Side-chain edits in a nanobody against a plasmid stabilization protein

A helical surface that mixes charged, polar and hydrophobic side chains poses an awkward chemical problem: a binder has to displace water from it while compensating any polar groups it buries. The site on this target, a plasmid stabilization protein from Alphaproteobacteria, was such a surface, and the binder was a nanobody (VHH). All structures and effects here were calculated, and none was measured in the lab.

Target sequence: MNLIYLADAVADIEAIGDYIAQDDPEQARRFLTSLRQFIESIADNPQRFRERVEWGRSVRAANFRKYLIIFEHDDEAVYVLRVASGRRNIVALLSDGPH

Starting nanobody: EVQLVESGGGVVQPGGSLRLSCAASGFTISKYVMYWYRQAAGIERELIASIRSRDSTKYVDSVKGRFTISRDNSENTMYLQMNSLRAEDTGLYYCAALDSSIFEPRVYWGQGTLVTVSS

Computed backbone of the complex, before any changes:
Amino acid sequence: MNLIYLADAVADIEAIGDYIAQDDPEQARRFLTSLRQFIESIADNPQRFRERVEWGRSVRAANFRKYLIIFEHDDEAVYVLRVASGRRNIVALLSDGPH
Amino acid sequence: EVQLVESGGGVVQPGGSLRLSCAASGFTISKYVMYWYRQAAGIERELIASIRSRDSTKYVDSVKGRFTISRDNSENTMYLQMNSLRAEDTGLYYCAALDSSIFEPRVYWGQGTLVTVSS
């Protein structure tokens, strides 16, 4: 199944990488490598994660350490929408901007 | 080929100033997080300043108000302006770049430039 990162997710991941790298950019590189491997495992079987209808959209989420990978999928691809700290207001995050 | 080359190190008296440069080739610095590190003899390398792709900067407390990180995207060069230098600022200064791409994350390092603060 194809894996597509939306621009907001790429920016989220970049910000997380920058945050981790304050003391050690090699630690950030290792984190990003592990995160990519985990997200690739989502694309192997995305249905194992339940739909989060409580967030007002038909999306799913997976936990990686203290972060939440928010995604959706169709028959062709998994779309990574956001990557956020698990303490953030997810409803507000998904509603950012009009649409 | 990605390269980072530091310059501008030298010997300076306490209270003096130096400006370090980090010239980049093989990538566009405006798209990457850039860092300055320093390493005193016998001590682990220490991050001292960073500049993000949107020019947001961070500093460790020991250099705040004395050091300024900046970059010139037209010259593809990052700078560290060091003012009010102290003996404890002596060390080898490195620049680094993180490619925080989820697709192929990498860290690039320069060779270092020596700063000596002595009376």
């Amino acid at each position: 199944m194809n894996l597509i990162y939306l621009a907001d997710a790429v920016a989220d991941i970049e910000a997380i990488g920058d945050y981790i790298a304050q003391d050690d950019p090699e630690q950030a590189r290792r984190f990003l490598t592990s995160l990519r491997q985990f997200i690739e495992s989502i694309a192997d079987n995305p249905q194992r994660f339940r739909e989060r209808v409580e967030w007002g959209r038909s999306v799913r989420a997976a936990n990686f350490r203290k972060y939440l990978i928010i995604f959706e999928h169709d028959d062709e691809a998994v779309y990574v929408l956001r990557v956020a700290s698990g303490r953030r207001n997810i409803v507000a995050l998904l509603s950012d901007g009009p649409h | 080929e990605v390269q980072l080359v530091e310059s501008g190190g030298g010997v300076v008296q306490p209270g003096g100033s130096l400006r370090l440069s980090c010239a980049a080739s093989g990538f566009t610095i405006s798209k990457y997080v850039m860092y300055w590190y320093r390493q005193a003899a016998g001590i682990e390398r220490e991050l001292i300043a960073s500049i993000r792709s949107r020019d947001s900067t961070k500093y460790v407390d020991s250099v705040k108000g004395r050091f300024t990180i900046s970059r010139d995207n037209s010259e593809n060069t990052m700078y560290l302006q060091m003012n009010s230098l102290r003996a404890e600022d002596t060390g080898l200064y490195y620049c680094a770049a993180l490619d925080s791409s989820i697709f192929e994350p990498r860290v690039y390092w320069g060779q270092g430039t020596l700063v000596t603060v002595s009376s």

Each variant was built on the parent sequence, meaning the best design up to that point, and compared with it. Edits always refer to the nanobody, and numbering runs sequentially along each chain, without an antibody scheme.

1. The edit p.Leu98Gln replaced a CDR3 leucine that lay loosely against target Gly17, Asp18, Ala21, Pro25, Ala28 and Arg29. Computed binding went down sharply, and the complex could not be modelled reliably. This largely nonpolar patch probably offered an amide little in return for the water it had to shed.

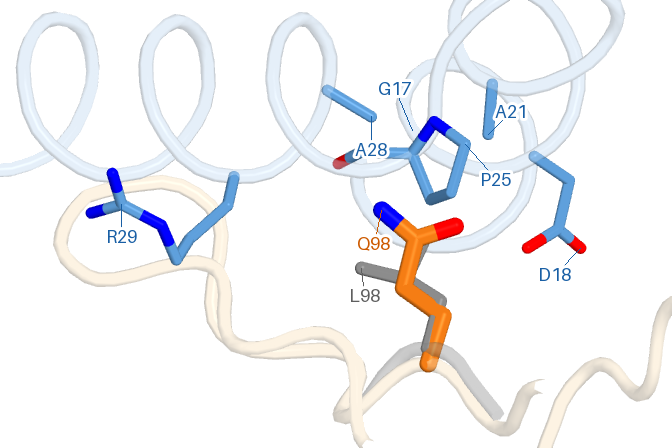
The p.Leu98Gln variant laid onto the parent's pose, with the old side chain gray, the new one orange and target residues, including Ala21, Pro25 and Ala28, blue. Each close-up shows one of several predicted models, with close polar atoms joined by dashes; the text counts only contacts that most of the models share.

2. In p.Val33Lys + p.Ser100His + p.Pro105Asp, the CDR1 valine had touched target Asp18, while in CDR3 the serine had touched target Glu14 and the proline target Arg29, Leu32 and Thr33. Computed binding fell a long way, leaving no dependable model. Burying new charges may have been costly, but the edits could not be judged separately.

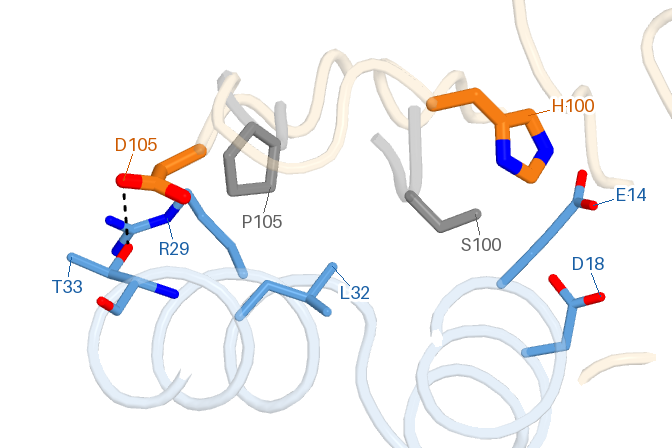
The edits p.Ser100His + p.Pro105Asp beside target Glu14, Asp18, Arg29, Leu32 and Thr33.

3. With p.Leu98Arg, arginine took the place of the leucine that skimmed target Ala21, Pro25, Ala28 and their neighbours. Computed binding went down, and the docking was uncertain. A charge probably suited this patch poorly, although arginine's longer aliphatic stem might explain why it cost less than glutamine.

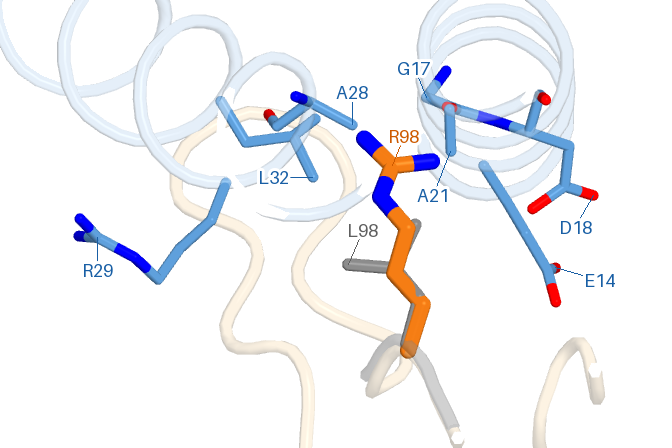
The p.Leu98Arg variant overlaid on the parent's pose, near target Asp18, Ala21, Ala28 and Arg29.

4. The variant p.Arg52Lys + p.Ile102Lys + p.Pro105Ser altered a CDR2 arginine salt-bridged to target Asp18, a CDR3 isoleucine against target Tyr5, Ile13, Leu35 and Arg36, and the proline over target Arg29, Leu32 and Thr33. A steep drop in computed binding followed, with no trustworthy structure. Lysine in the isoleucine's mostly hydrophobic surroundings was a plausible cause, though it was not tested alone.

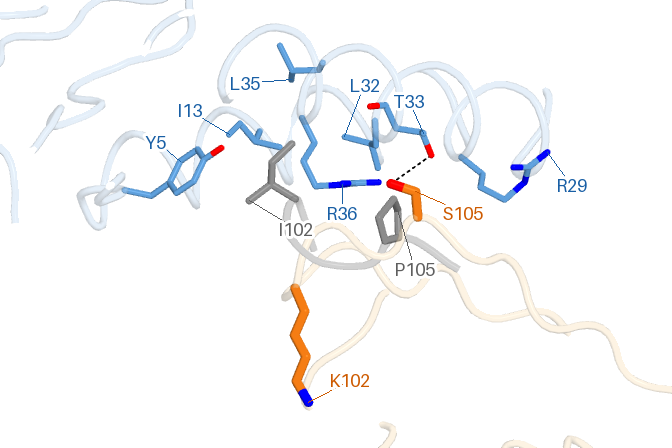
The edits p.Ile102Lys + p.Pro105Ser with target Tyr5, Ile13, Leu32, Leu35 and Arg36.

5. The edit p.Ile102Phe put an aromatic ring where isoleucine had met target Tyr5, Ile13, Leu35 and Arg36. Computed binding declined, and no clear binding geometry emerged. Since both residues are hydrophobic, the ring's size or shape was the likelier problem.

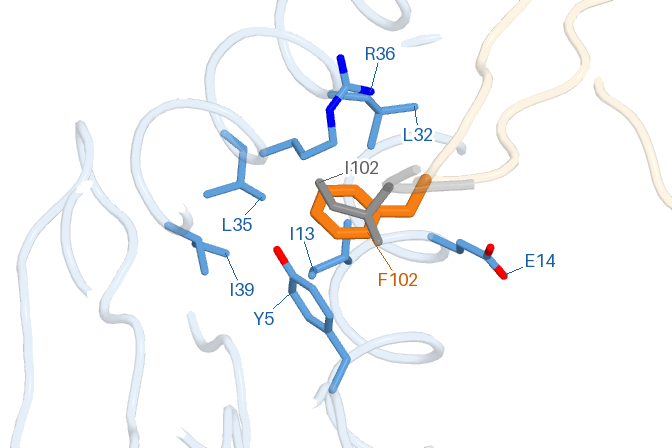
The edit p.Ile102Phe among target Tyr5, Ile13, Leu35, Arg36 and Ile39.

6. In CDR1, p.Tyr35Leu exchanged a tyrosine resting on target Ala21 for a smaller aliphatic residue. Computed binding went up greatly, and this became the parent sequence. The leucine met target Pro25, while binder Val33 gained target Ala21 and Gln22. In the nanobody framework, Leu47 shifted from target Gln22 to Asp23, and Trp109 left target Pro25. Removing the bulky phenol seemed to let the surrounding surface settle into a better fit.

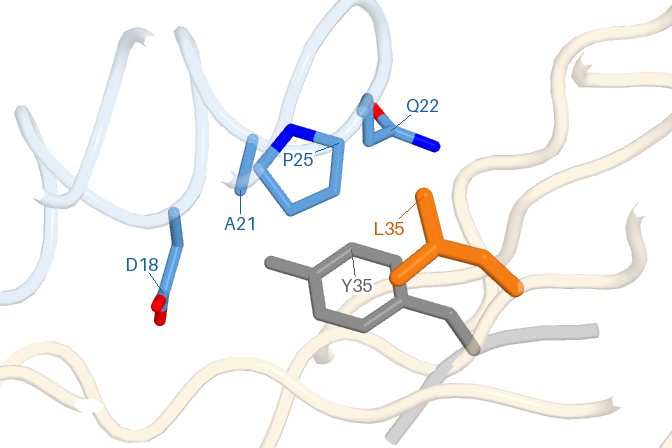
The edit p.Tyr35Leu with target Asp18, Ala21, Gln22 and Pro25.

7. The edit p.Val107Trp enlarged a CDR3 residue that touched target Pro25 and Arg29. It sent computed binding far down. Tryptophan kept target Pro25 and hydrogen-bonded to target Glu26, and binder Leu47, Lys58 and Leu98 picked up contacts. However, binder Val33 lost target Gln22, binder Tyr37 lost target Pro25, and binder Leu98 lost target Ala21. The indole may have pushed the interface into a poorer arrangement.

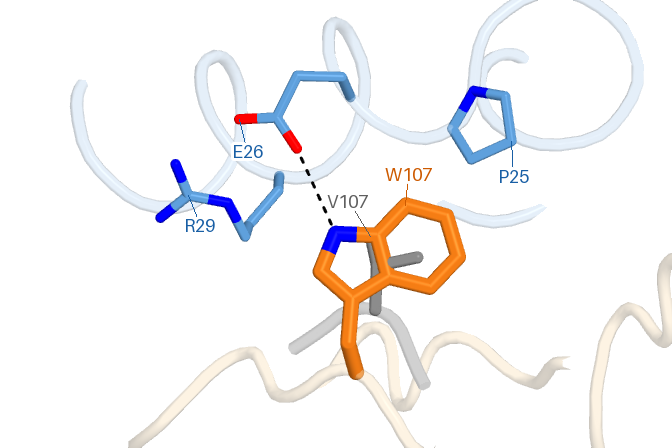
The edit p.Val107Trp next to target Pro25, Glu26 and Arg29.

8. Before p.Ser56Arg + p.Ile102Val + p.Arg106Pro, the CDR2 serine's backbone had hydrogen-bonded to target Gln22, the isoleucine had covered the patch around target Ile13, and the CDR3 arginine had grazed target Arg29. Computed binding dropped heavily, and the nanobody could not be placed with confidence. Proline might have distorted CDR3, but either accompanying edit could also have been responsible.

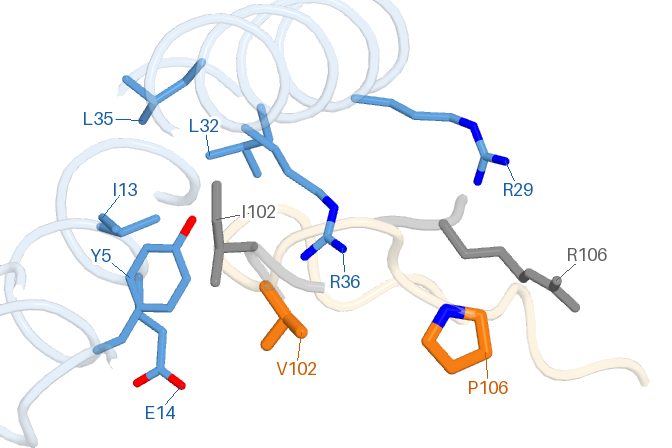
The edits p.Ile102Val + p.Arg106Pro with target Tyr5, Ile13, Arg29 and Arg36.

9. The edit p.Thr57Ser removed a methyl group from a CDR2 residue in marginal contact with target Gln22. Computed binding was essentially unchanged, and the parent sequence stayed. Serine made the same faint contact, suggesting that the methyl contributed little.

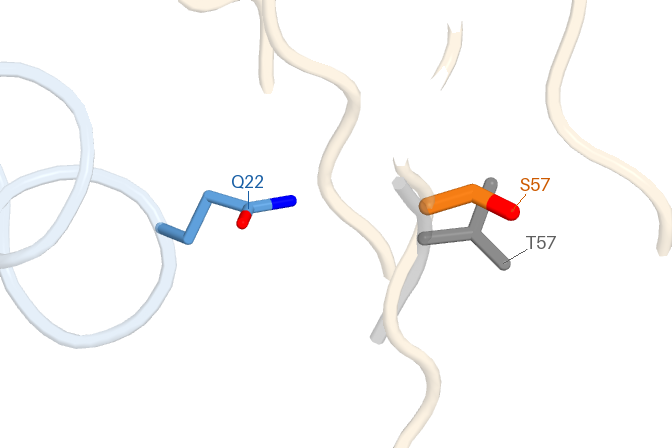
The edit p.Thr57Ser beside target Gln22.

10. On its own, p.Val33Lys replaced a valine now seated against target Asp18, Ala21 and Gln22. Computed binding went down steeply, with no reliable complex to inspect. Although the aspartate offered an opposite charge, the space was probably too tight for a long side chain that needs solvating.

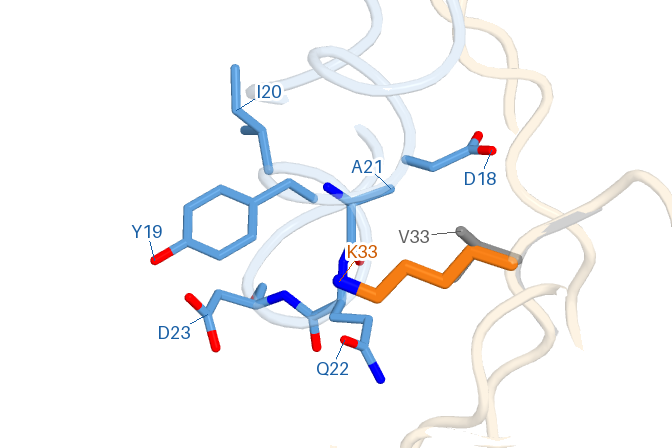
The p.Val33Lys variant placed on the parent's pose, near target Asp18, Ala21, Gln22 and Asp23.

11. The variant p.Leu35Tyr + p.Arg52Asn + p.Thr57Ala changed the leucine on target Pro25, the arginine that now touched target Asp18 and hydrogen-bonded to Gln22, and the threonine at the edge of that glutamine. Computed binding went down. Tyrosine returned to target Ala21, while the asparagine and alanine made no lasting contact. Binder Val33 lost target Ala21 and Gln22, and binder Ser50 lost its hydrogen bond to the target Gln22 backbone. This partial reversal of variant 6 pointed to the tyrosine without isolating it.

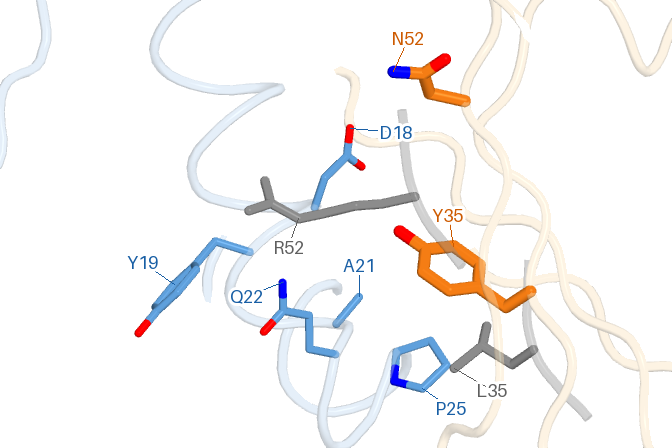
The edits p.Leu35Tyr + p.Arg52Asn with target Asp18, Ala21, Gln22 and Pro25.

12. With p.Leu98Phe, a ring replaced the leucine that by then leaned on target Ala21 and Arg29. Computed binding rose, and the edit joined the parent sequence. Phenylalanine kept those partners and added target Pro25, Ala28 and Leu32. Elsewhere, binder Lys58 reached target Asp23, while binder Tyr37 and Val107 loosened from target Pro25. The ring probably filled the room above the small alanines with nonpolar surface, which neither glutamine nor arginine could match.

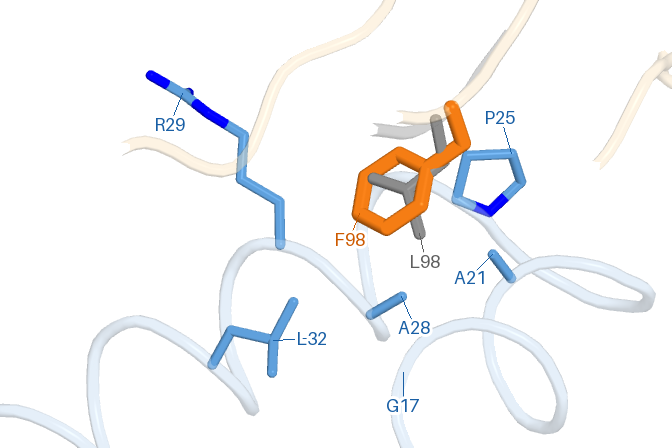
The edit p.Leu98Phe among target Ala21, Pro25, Ala28, Arg29 and Leu32.

13. In p.Arg52Asn + p.Ile102Pro + p.Val107Thr, the arginine had hydrogen-bonded to target Gln22, the isoleucine had touched target Tyr5, Ile13, Leu32, Leu35 and Arg36, and the valine had brushed target Pro25. Computed binding went up, so all three edits were carried forward. Asparagine preserved the hydrogen bond, proline lay against target Val10 and Ile13, and threonine stayed peripheral. Binder Ser100 switched a hydrogen bond from the backbone of target Asp18 to that of Glu14. Proline may have stiffened CDR3 in a useful shape, but the gain belonged to the combination.

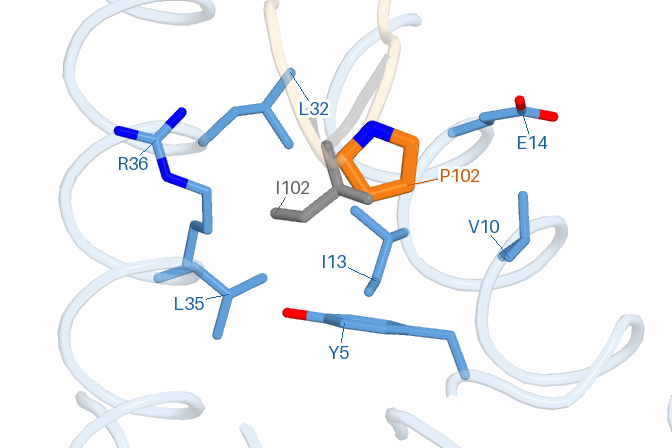
The edit p.Ile102Pro with target Tyr5, Val10, Ile13, Leu35 and Arg36.

14. The edit p.Leu35Lys introduced a charge where the binder's leucine met target Pro25. The fall in computed binding was large, and no convincing complex was obtained. Target Asp23 and Asp24 were nearby, but presumably could not repay the cost of burying an ammonium group.

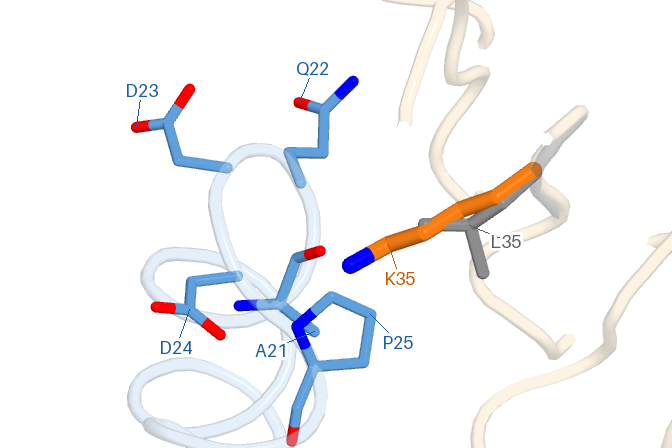
The p.Leu35Lys variant superposed on the parent's pose, beside target Ala21 through Pro25.

15. The variant p.Asn52Arg + p.Ser100Ile + p.Phe103Leu replaced the asparagine bonded to target Gln22 and the serine bonded to target Asp18 and the Glu14 backbone. The CDR3 phenylalanine had touched target Tyr5 and hydrogen-bonded through its backbone to target Arg36. Computed binding went far down. Arginine formed a salt bridge with target Asp18, but isoleucine lacked the serine's hydrogen bonds, and leucine only grazed target Arg36. Binder Pro102 also lost target Val10. Together the losses apparently outweighed the salt bridge.

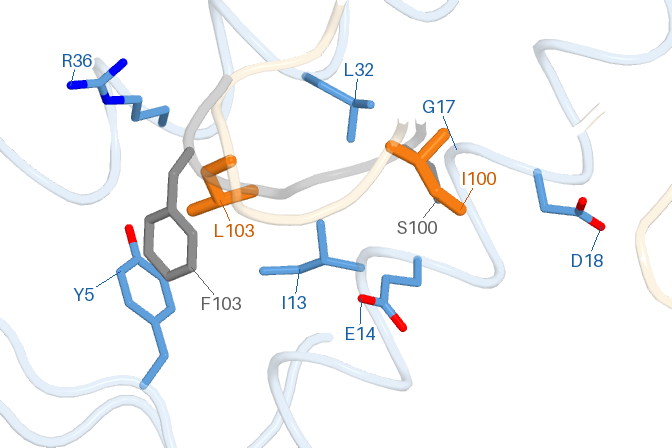
The edits p.Ser100Ile + p.Phe103Leu with target Tyr5, Glu14, Asp18 and Arg36.

16. The edit p.Ser100Pro removed the hydroxyl from a residue that lay against target Glu14 and Gly17 and hydrogen-bonded to target Asp18 and the Glu14 backbone. Computed binding held about level, and the parent sequence kept serine. Proline still touched target Glu14 and Gly17, while binder Asn52 and the backbone of binder Ser53 formed hydrogen bonds to target Asp18, which may have compensated.

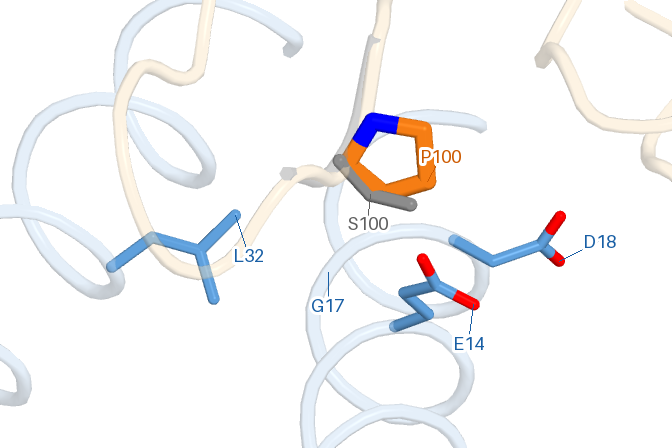
The edit p.Ser100Pro near target Glu14, Gly17, Asp18 and Leu32.

17. With p.Asn52Asp + p.Ser100Ile + p.Pro105Thr, the edits fell on the asparagine bonded to target Gln22, the serine at target Glu14, Gly17 and Asp18, and the proline on target Arg29 and Leu32. Computed binding sank sharply. Aspartate and isoleucine made contact without the former hydrogen bonds, and threonine retained only target Arg29. Binder Phe103 gained hydrophobic partners, but binder Phe98 lost target Arg29 and Leu32, and binder Pro102 lost target Ile13. CDR3 seemed to have shifted unfavorably, though no single edit could be blamed.

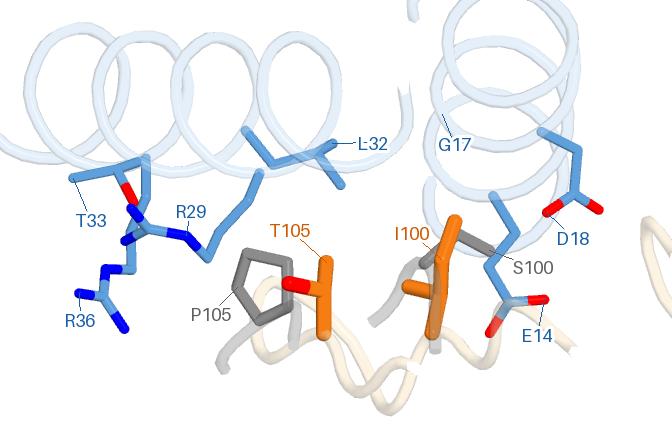
The edits p.Ser100Ile + p.Pro105Thr with target Glu14, Gly17, Arg29 and Leu32.

18. The edit p.Pro105Trp swapped the proline on target Arg29 and Leu32 for a broad indole. Computed binding decreased. Tryptophan held both partners and extended to target Thr33 and Arg36, but binder Phe98 lost target Arg29 and Leu32, and binder Ser100 lost its bond to the target Glu14 backbone. The larger ring probably made its contacts at its neighbours' expense.

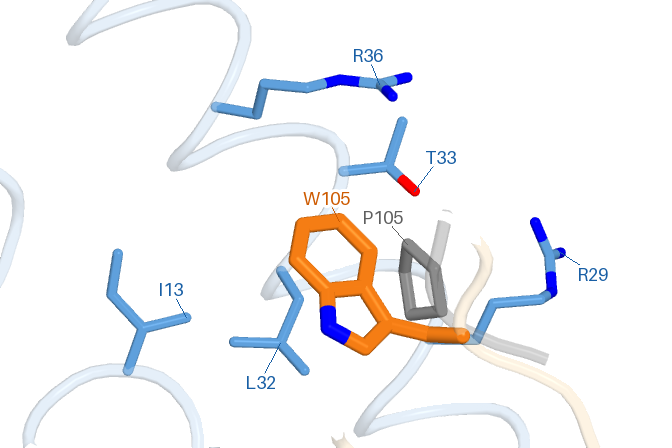
The edit p.Pro105Trp against target Arg29, Leu32, Thr33 and Arg36.

19. In p.Val33His, an imidazole replaced the valine side chain touching target Asp18 and Gln22. Computed binding went down by a wide margin. Histidine kept both contacts and added target Ala21, yet binder Ser50 and Asn52 lost their hydrogen bonds to target Gln22. As with lysine, a larger, more polar residue appeared to crowd this spot.

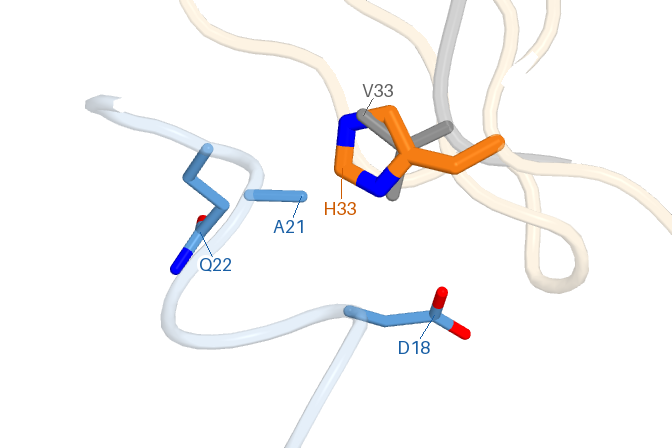
The edit p.Val33His beside target Asp18, Ala21 and Gln22.

The best design overall was variant 13, which differed from the start by p.Tyr35Leu + p.Arg52Asn + p.Leu98Phe + p.Ile102Pro + p.Val107Thr. Its computed binding was far above that of the starting nanobody, and its interface was predicted with confidence.

Final nanobody: EVQLVESGGGVVQPGGSLRLSCAASGFTISKYVMLWYRQAAGIERELIASINSRDSTKYVDSVKGRFTISRDNSENTMYLQMNSLRAEDTGLYYCAAFDSSPFEPRTYWGQGTLVTVSS

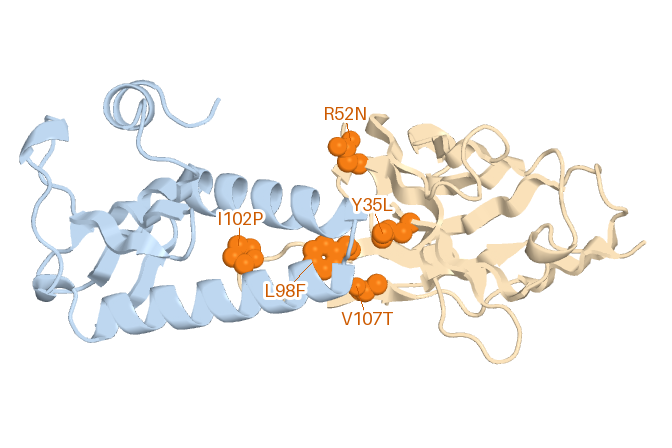
The whole final complex, with the target pale blue, the nanobody pale orange and the side chains that differ from the start as orange spheres.

Against this target, the predictions favored a well-fitted hydrophobic centre. Binder position 35 did best with leucine on target Pro25, and position 98 with phenylalanine spanning target Ala21, Pro25, Ala28, Arg29 and Leu32. At position 33, compact valine beat both lysine and histidine. Single edits supported each of these preferences.

Around that centre, the favored model used binder Ser50, Asn52 and the Ser56 backbone to hydrogen-bond with target Gln22, and binder Lys58 to pair with target Asp23. The nanobody's CDR3 placed Pro102 on target Val10 and Ile13, Phe103 on target Tyr5 with a backbone bond to Arg36, and Pro105 on target Arg29 and Leu32. These assignments were less certain, resting mostly on modelled contacts and combined edits. Binder position 100 accepted serine or proline, and position 57 threonine or serine.

The predictions argued against lysine at binder positions 33 and 35, even with target acids nearby, and against polar or charged residues at 98. They also disfavored bulky aromatics at 35, 102, 105 and 107. An added contact or hydrogen bond often failed to raise computed binding when neighbouring residues lost their own fit.